Reading a nanobody interface with a DUF2283 domain-containing protein

A tyrosine sits among the beta strands of our target, a DUF2283 domain-containing protein, and the nanobody's CDR3 loop gathers around its ring. All structures and binding effects here are predictions from computer-built interfaces, not measurements.

The target sequence is: MATTKIENTLKEVYGLVSHFIKMPETKMWVDYDKEADVLYINFKRPQKATDSEMLENGVLLRYKETELVGITVLEASRGKRKENTCGKGIC

The starting nanobody is: QLQLVESGGGLVQAGGSMRLSCAASRNTDDYLVGWHRQAPGKQRELVAHILDTFSSEADSVKGRFTISRDNTKNTVYLQMNSLKVEDTAVYYCAAHDWSYLESYWGQGTQVTVSS

A model of the two together, with the target as the first chain:
Amino acid sequence: MATTKIENTLKEVYGLVSHFIKMPETKMWVDYDKEADVLYINFKRPQKATDSEMLENGVLLRYKETELVGITVLEASRGKRKENTCGKGIC
Amino acid sequence: QLQLVESGGGLVQAGGSMRLSCAASRNTDDYLVGWHRQAPGKQRELVAHILDTFSSEADSVKGRFTISRDNTKNTVYLQMNSLKVEDTAVYYCAAHDWSYLESYWGQGTQVTVSS
Repeated sequence: MATTKIENTLKEVYGLVSHFIKMPETKMWVDYDKEADVLYINFKRPQKATDSEMLENGVLLRYKETELVGITVLEASRGKRKENTCGKGIC
Repeated sequence: QLQLVESGGGLVQAGGSMRLSCAASRNTDDYLVGWHRQAPGKQRELVAHILDTFSSEADSVKGRFTISRDNTKNTVYLQMNSLKVEDTAVYYCAAHDWSYLESYWGQGTQVTVSS
């Protein structure tokens, strides 16, 4: 029973590896606020953003001047981003 | 340390209105600020939150509750209209710091809606 929870966690990690190594930074701070359903991904700590841009799909881009310093995903569990439509071979 | 103090709760009849206030000890521009509630015997749940100029409300209260911010007073409001008995809960203010990814919580204020 306990090993099944670890096996499920490993499966999630295996699915993340190829995506993490493609990210624009090698250090990332990730916080998932489960109650608010908000995922924070900071590329700097502290983030020190000076501007934000809200995308239509509930993704907030955070900038310091012109540098992307973080991404905040609202309603993170819904999963209905444009990438769910398989429009470019992503599904 | 950011301090949050809720006020404005109390007893109200169903169909009535009430406004909650969350006073912050300093400016909250770098925080996602929200209202959460916990009804007896239930898990605490998000009610509404606001970040920068963008806000959203949970589906269960959409159209009835509105979150807003007054930065000149470091205060976030929850306007609750068309209250129902099932809105009875302790309402908490919470702020999540984008820069350091830390969360701060108020003490809560009781809202009781009577039929």

Numbering runs sequentially along each chain, without an antibody scheme, and every change is made in the binder. The tyrosine is the target's Tyr40. Beyond CDR3, the binder's CDR1 meets target Val38, its CDR2 covers target Met54 and Leu60, and its framework forms salt bridges with target Glu35 and Arg78.

What happens with Phe54Ile in CDR2? The mutant ranks lower than the start, which remains the running best. The phenylalanine rests against target Met54. A branched side chain may cover that methionine less well than a ring, but the mutant cannot be placed reliably, so its contacts are unknown.

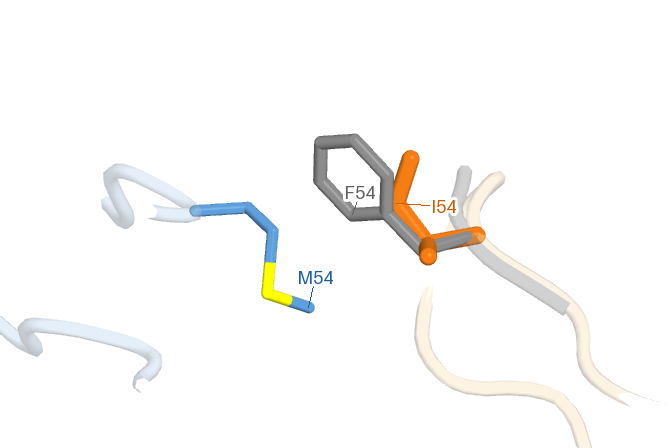
Phe54Ile is laid onto the earlier pose beside target Met54, with the old side chain gray, the new one orange and the target blue. The close-ups each come from a single predicted structure, whose polar contacts are dashed; the description keeps to bonds found in a majority of the models.

And Trp98Gln in CDR3? Predicted affinity rises sharply, and this becomes the running best. Tryptophan lies against target Tyr40, Leu60 and Arg62, with a backbone hydrogen bond to Asn42. Glutamine gives up the leucine, keeps the rest and adds a hydrogen bond to target Thr72. This partly polar spot seems to suit a slimmer, polar side chain.

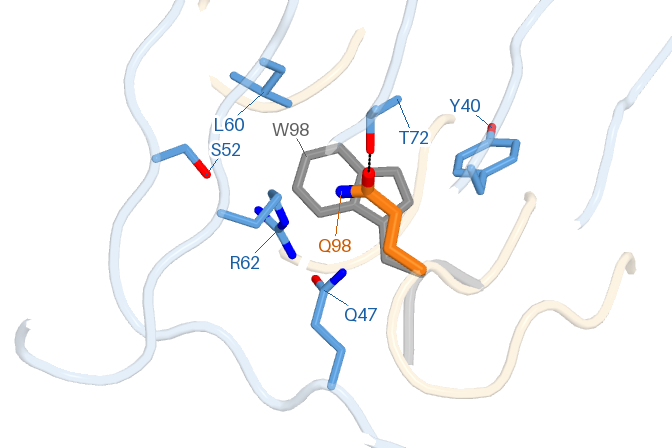
Trp98Gln is shown with target Tyr40, Leu60, Arg62 and Thr72.

What if Asp30Asn in CDR1 comes with Ser99Asp in CDR3? The pair is computed to be favorable, and both are carried forward. Position 30 trades a salt bridge with target Arg62 for glancing contact with it and Ala49. Asp99, like serine, touches target Pro46 and hydrogen-bonds to the backbone of Gln47 and Lys48. Elsewhere, binder Asp52 bonds to target Ser52 and binder Tyr100 settles against target Arg45, while binder Gln98 leaves target Arg62. Neither change can take the credit alone.

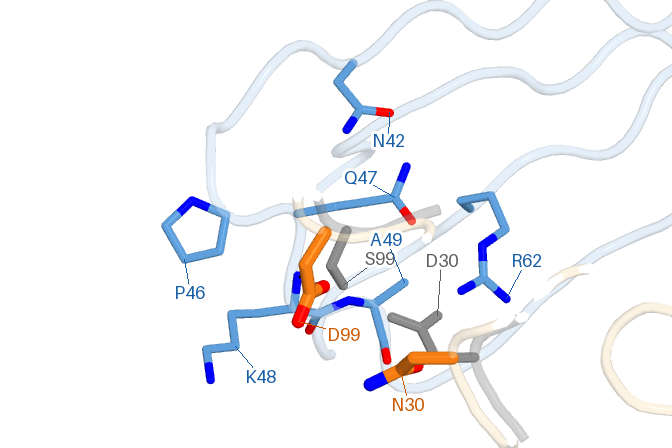
Asp30Asn and Ser99Asp appear with target Pro46, Gln47, Lys48, Ala49 and Arg62.

How does Asp99Phe fare? It scores far below the running best. The ring spreads along target Pro46, Gln47 and Lys48, but the hydrogen bond to the Lys48 backbone disappears, as does the bond from binder Asp52 to target Ser52. Extra surface contact apparently cannot replace these polar links.

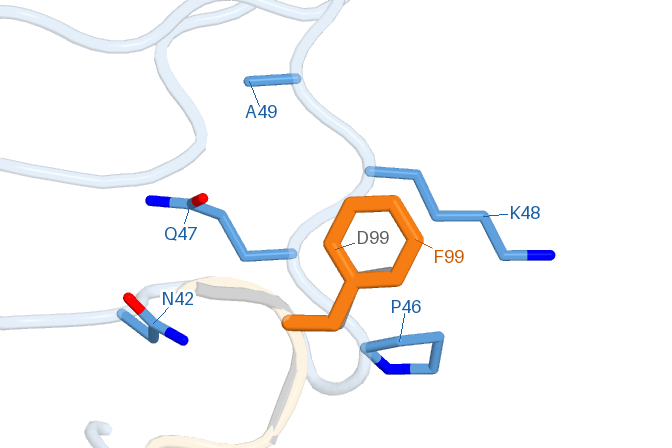
Asp99Phe is shown beside target Pro46, Gln47 and Lys48.

What about Gln98Pro with Asp99Ser? Together they are predicted to destabilize the complex greatly. Proline retains the contacts with target Tyr40 and Asn42, while serine keeps its hydrogen bonds but loses target Pro46. Contacts also shift across CDR1 and CDR2. Since serine served in an earlier running best, proline's rigid backbone is a plausible culprit, though the pair does not isolate it.

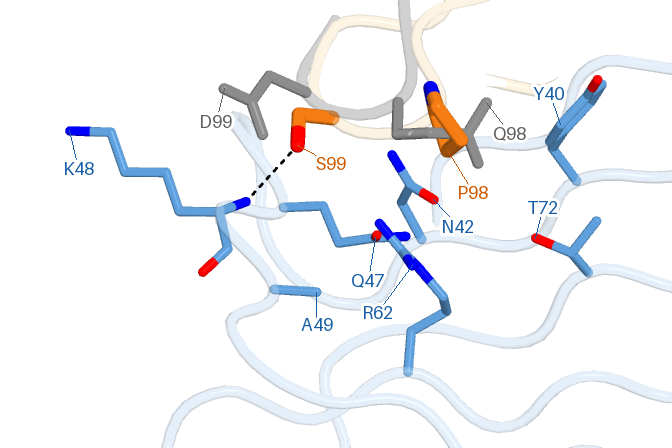
Gln98Pro and Asp99Ser appear with target Tyr40, Asn42, Gln47 and Lys48.

Where does Gln98Thr land? It ranks higher and becomes the running best. Threonine holds on to target Tyr40 and Asn42 and adds a hydrogen bond to Arg62, suggesting that a short side chain with a hydroxyl fits well here. Binder Asn30 also gains a bond to the backbone of target Ala49, binder Asp99 leans on target Lys48, and binder Leu32 moves from target Tyr40 to Val38.

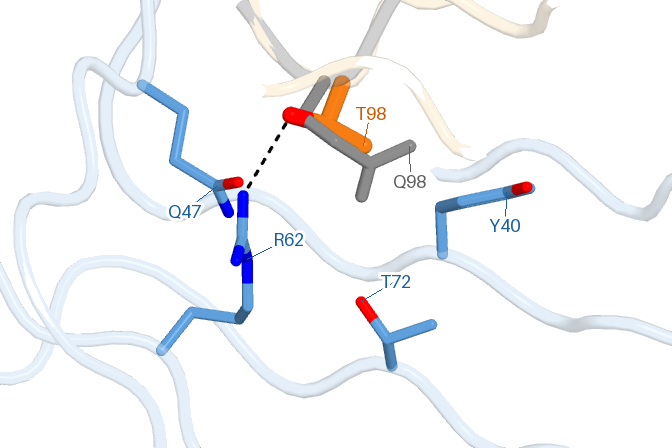
Gln98Thr is shown with target Tyr40, Gln47, Arg62 and Thr72.

Further along CDR3, what does Tyr100Thr do? Predicted affinity falls. Tyrosine lies across target Arg45 and Pro46, whereas threonine keeps only the backbone hydrogen bond to Arg45. Binder Asn30 and Asp99 lose contacts with the same target loop, so the ring may help seat its neighbors.

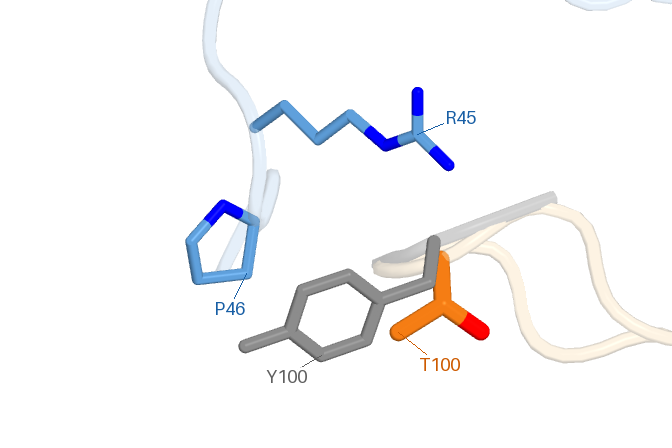
Tyr100Thr appears beside target Arg45 and Pro46.

And Tyr100Phe? Predicted affinity is about unchanged, and the running best keeps tyrosine. Phenylalanine still covers target Arg45 and Pro46, although the backbone hydrogen bond goes. Set beside threonine, this suggests that the ring matters more than that bond or the hydroxyl. Flat aromatic faces commonly pair well with arginine and proline.

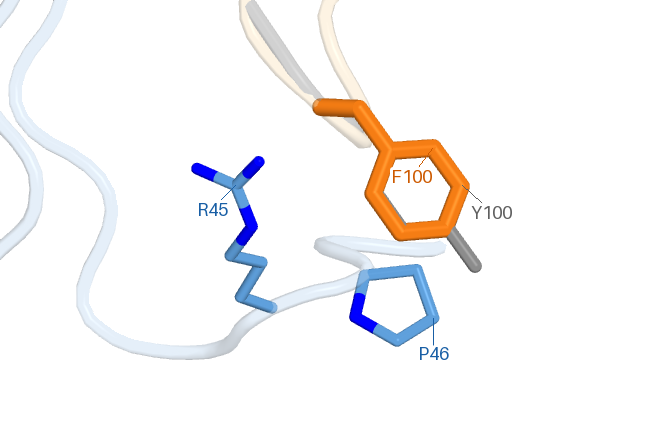
Tyr100Phe is shown with target Arg45 and Pro46.

What comes of His49Tyr in CDR2 with Thr98Asp? The combination is computed to be strongly unfavorable. Histidine only grazes target Ala36, Val38 and Leu74, while tyrosine presses against Leu74. Asp98 turns the hydrogen bond with target Arg62 into a salt bridge. Yet binder Asn30 loses its bonds to target Ala49 and Arg62, and binder His36 its bond to target Glu35. Those losses may outweigh the new charge pair, and either change could be responsible.

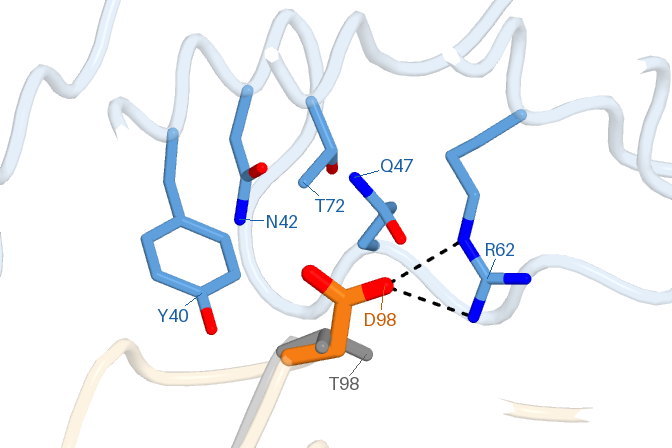
Thr98Asp appears with target Tyr40, Asn42 and Arg62.

How about Leu32Tyr in CDR1? It scores about level with the running best, so leucine stays. Leucine meets target Val38, and tyrosine reaches Ala36 and Leu74 as well. Meanwhile the framework loses some contact with target Glu35 and its salt bridge with Arg78, so gains and losses may cancel.

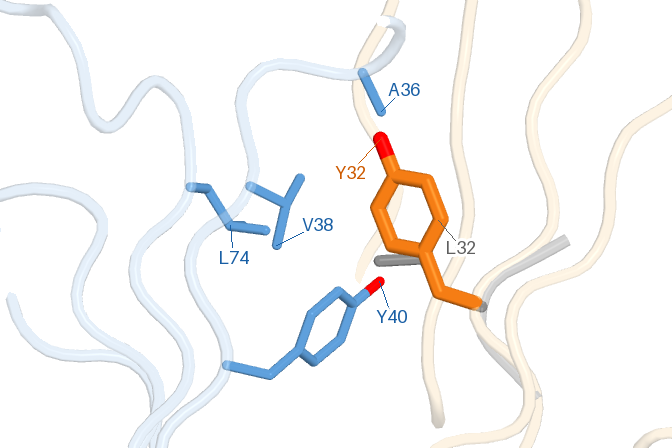
Leu32Tyr is shown among target Ala36, Val38, Tyr40 and Leu74.

What follows from Asp99Glu, the same charge on a longer side chain? Predicted affinity falls steeply. Glutamate touches target Pro46, Gln47 and Lys48 but makes none of aspartate's hydrogen bonds to their backbone, and binder Asn30 loses its bonds too. Charge alone is evidently insufficient, and the added length probably disturbs the fit between the loops.

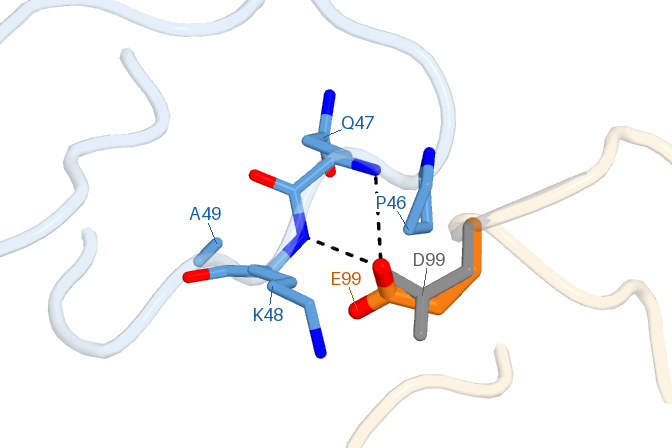
Asp99Glu appears with target Pro46, Gln47, Lys48 and Ala49.

Where would you place Asn30Phe? It ranks lower than the running best. Asparagine hydrogen-bonds to target Arg62 and the Ala49 backbone, while phenylalanine merely rests on the alanine. The likely cost is that the ring has no polar group to offer either partner.

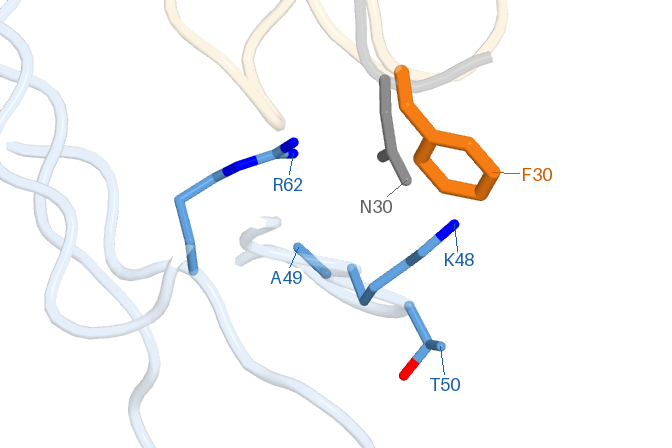
Asn30Phe is shown near target Lys48, Ala49, Thr50 and Arg62.

What of Phe54Val together with Asp99Trp? This mutant is predicted to destabilize the complex. Phe54 now spans target Ser52, Met54 and Leu60, and valine reaches only the methionine. Tryptophan keeps the backbone pairing with target Gln47, but leaves Pro46 and bonds to Ala49 in place of Lys48. Binder Asn30 again loses its bonds. The penalty is milder than for Asp99Phe, so size alone does not seem to order the results at position 99.

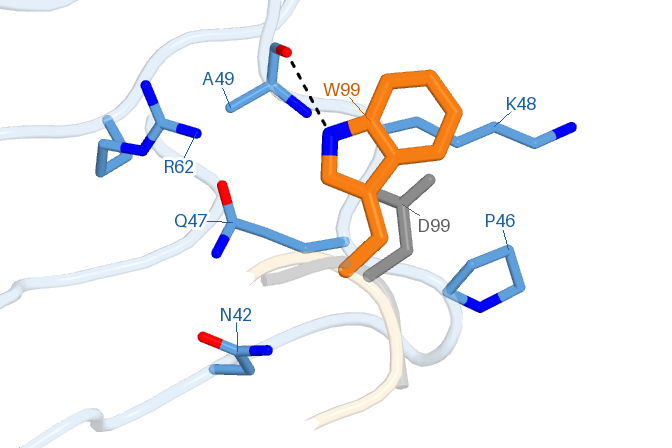
Asp99Trp appears beside target Pro46, Gln47, Lys48 and Ala49.

How do Asp52Lys in CDR2 and His96Lys in CDR3 fare together? They score far below the running best. Lys52 removes a like-charge pairing with target Asp51, bonds to target Ser52 and touches Met54 and Leu60. Lys96 stays against target Tyr40 but exchanges a hydrogen bond with target Asp31 for a salt bridge with Asp33. These attractive local contacts do not explain the result, though losses at binder Asn30, Leu32 and His36 hint at a wider shift.

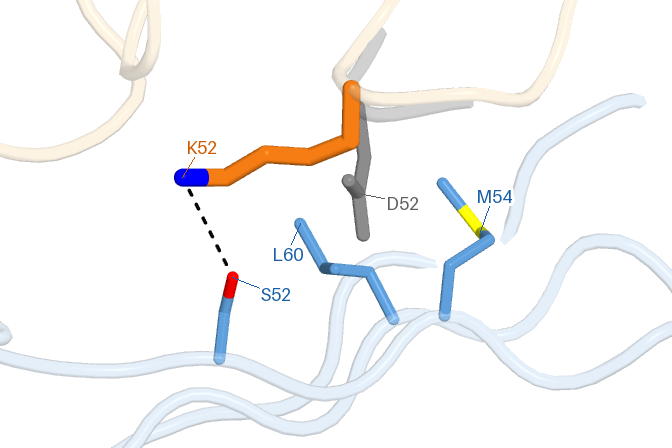
Asp52Lys is shown with target Ser52, Met54 and Leu60, with the old binder laid onto the new pose.

What if Phe54Leu is paired with Leu101Tyr in CDR3? The mutant ranks far lower. In the running best, Leu101 nestles among target Trp29, Asp31, Tyr40 and Asn42, and Phe54 covers the patch around target Met54. Tyrosine might crowd the first site, or leucine underfill the second, but the modelled arrangement is too uncertain to tell.

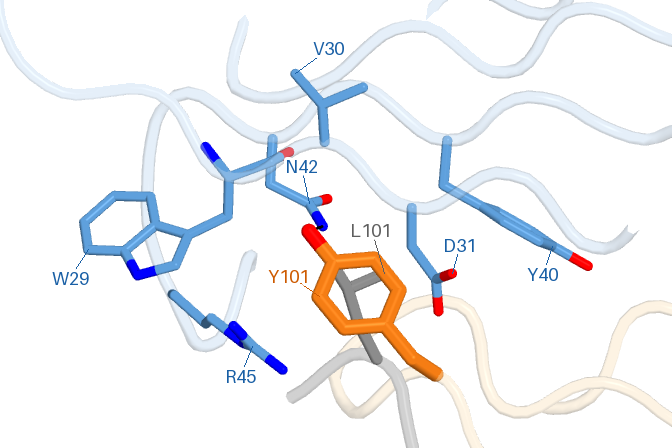
Leu101Tyr appears among target Trp29, Asp31, Tyr40 and Asn42.

What would you expect of Thr98Tyr? It is computed to be unfavorable. The ring contacts target Tyr40, Arg62 and Thr72, and the backbone bond to Asn42 survives, but threonine's hydrogen bond to the arginine is gone. Binder Asn30, Leu32 and Leu51 also lose contacts. As with tryptophan, bulk here seems to fit less well than a compact polar group.

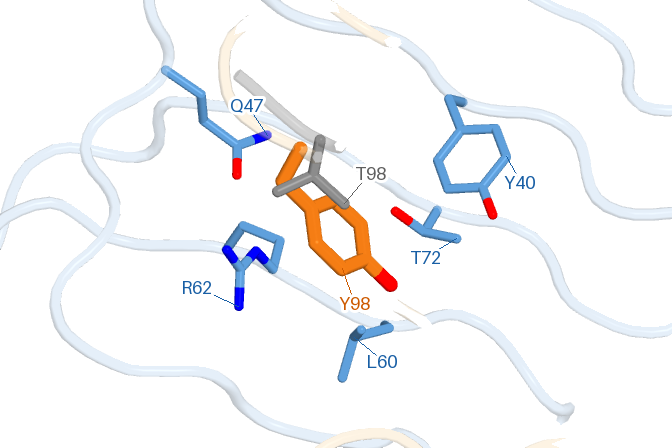
Thr98Tyr is shown with target Tyr40, Leu60, Arg62 and Thr72.

How does Asn30Asp with Asp99Tyr turn out? Predicted affinity falls a long way. Both replaced residues hydrogen-bond to the backbone of the target's Gln47 to Ala49 stretch. Disrupting that network is a reasonable guess, but no trustworthy placement emerges to show new contacts or separate the changes.

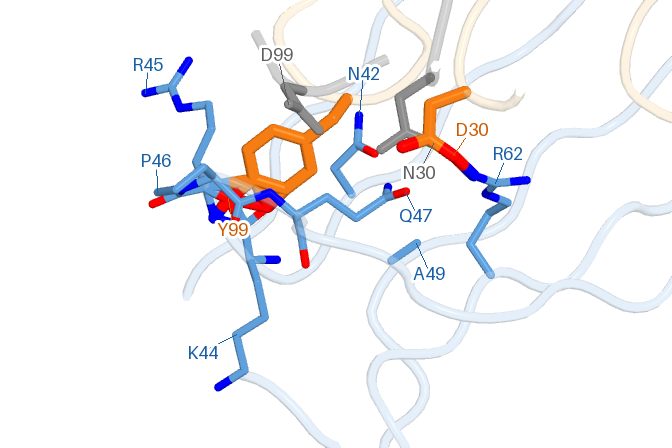
Asn30Asp and Asp99Tyr appear with target Pro46, Gln47, Ala49 and Arg62.

The best design overall carries Asp30Asn, Trp98Thr and Ser99Asp. It ranks far higher than the start, and its interface is modelled with confidence.

Its sequence is: QLQLVESGGGLVQAGGSMRLSCAASRNTDNYLVGWHRQAPGKQRELVAHILDTFSSEADSVKGRFTISRDNTKNTVYLQMNSLKVEDTAVYYCAAHDTDYLESYWGQGTQVTVSS

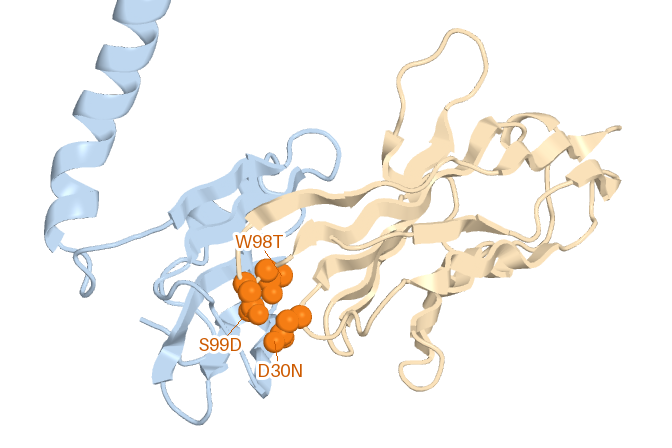
The whole final complex shows the target in pale blue and the binder in pale orange, with side chains that differ from the start as orange spheres.

So what does this target want from a binder? The predictions favor a closely fitted CDR3. Position 98 does best with a compact, neutral, polar threonine against target Tyr40 and Arg62, position 99 with a short aspartate that bonds to the target's loop backbone, and position 100 with an aromatic ring over target Arg45 and Pro46. Binder His96 and Leu101 also meet target Tyr40, though the case for keeping them rests on paired changes.

Outside CDR3, the predictions favor a hydrogen-bonding asparagine at 30 and phenylalanine at 54 over the target's Met54 and Leu60, while position 32 accepts leucine or tyrosine. The best design also retains its framework links to target Glu35 and Arg78. The predictions argue against bulky rings at 30, 98 or 99, a longer acid at 99, and removing the ring at 54 or 100. They also advise caution wherever a new salt bridge or extra surface contact comes at the expense of existing hydrogen bonds.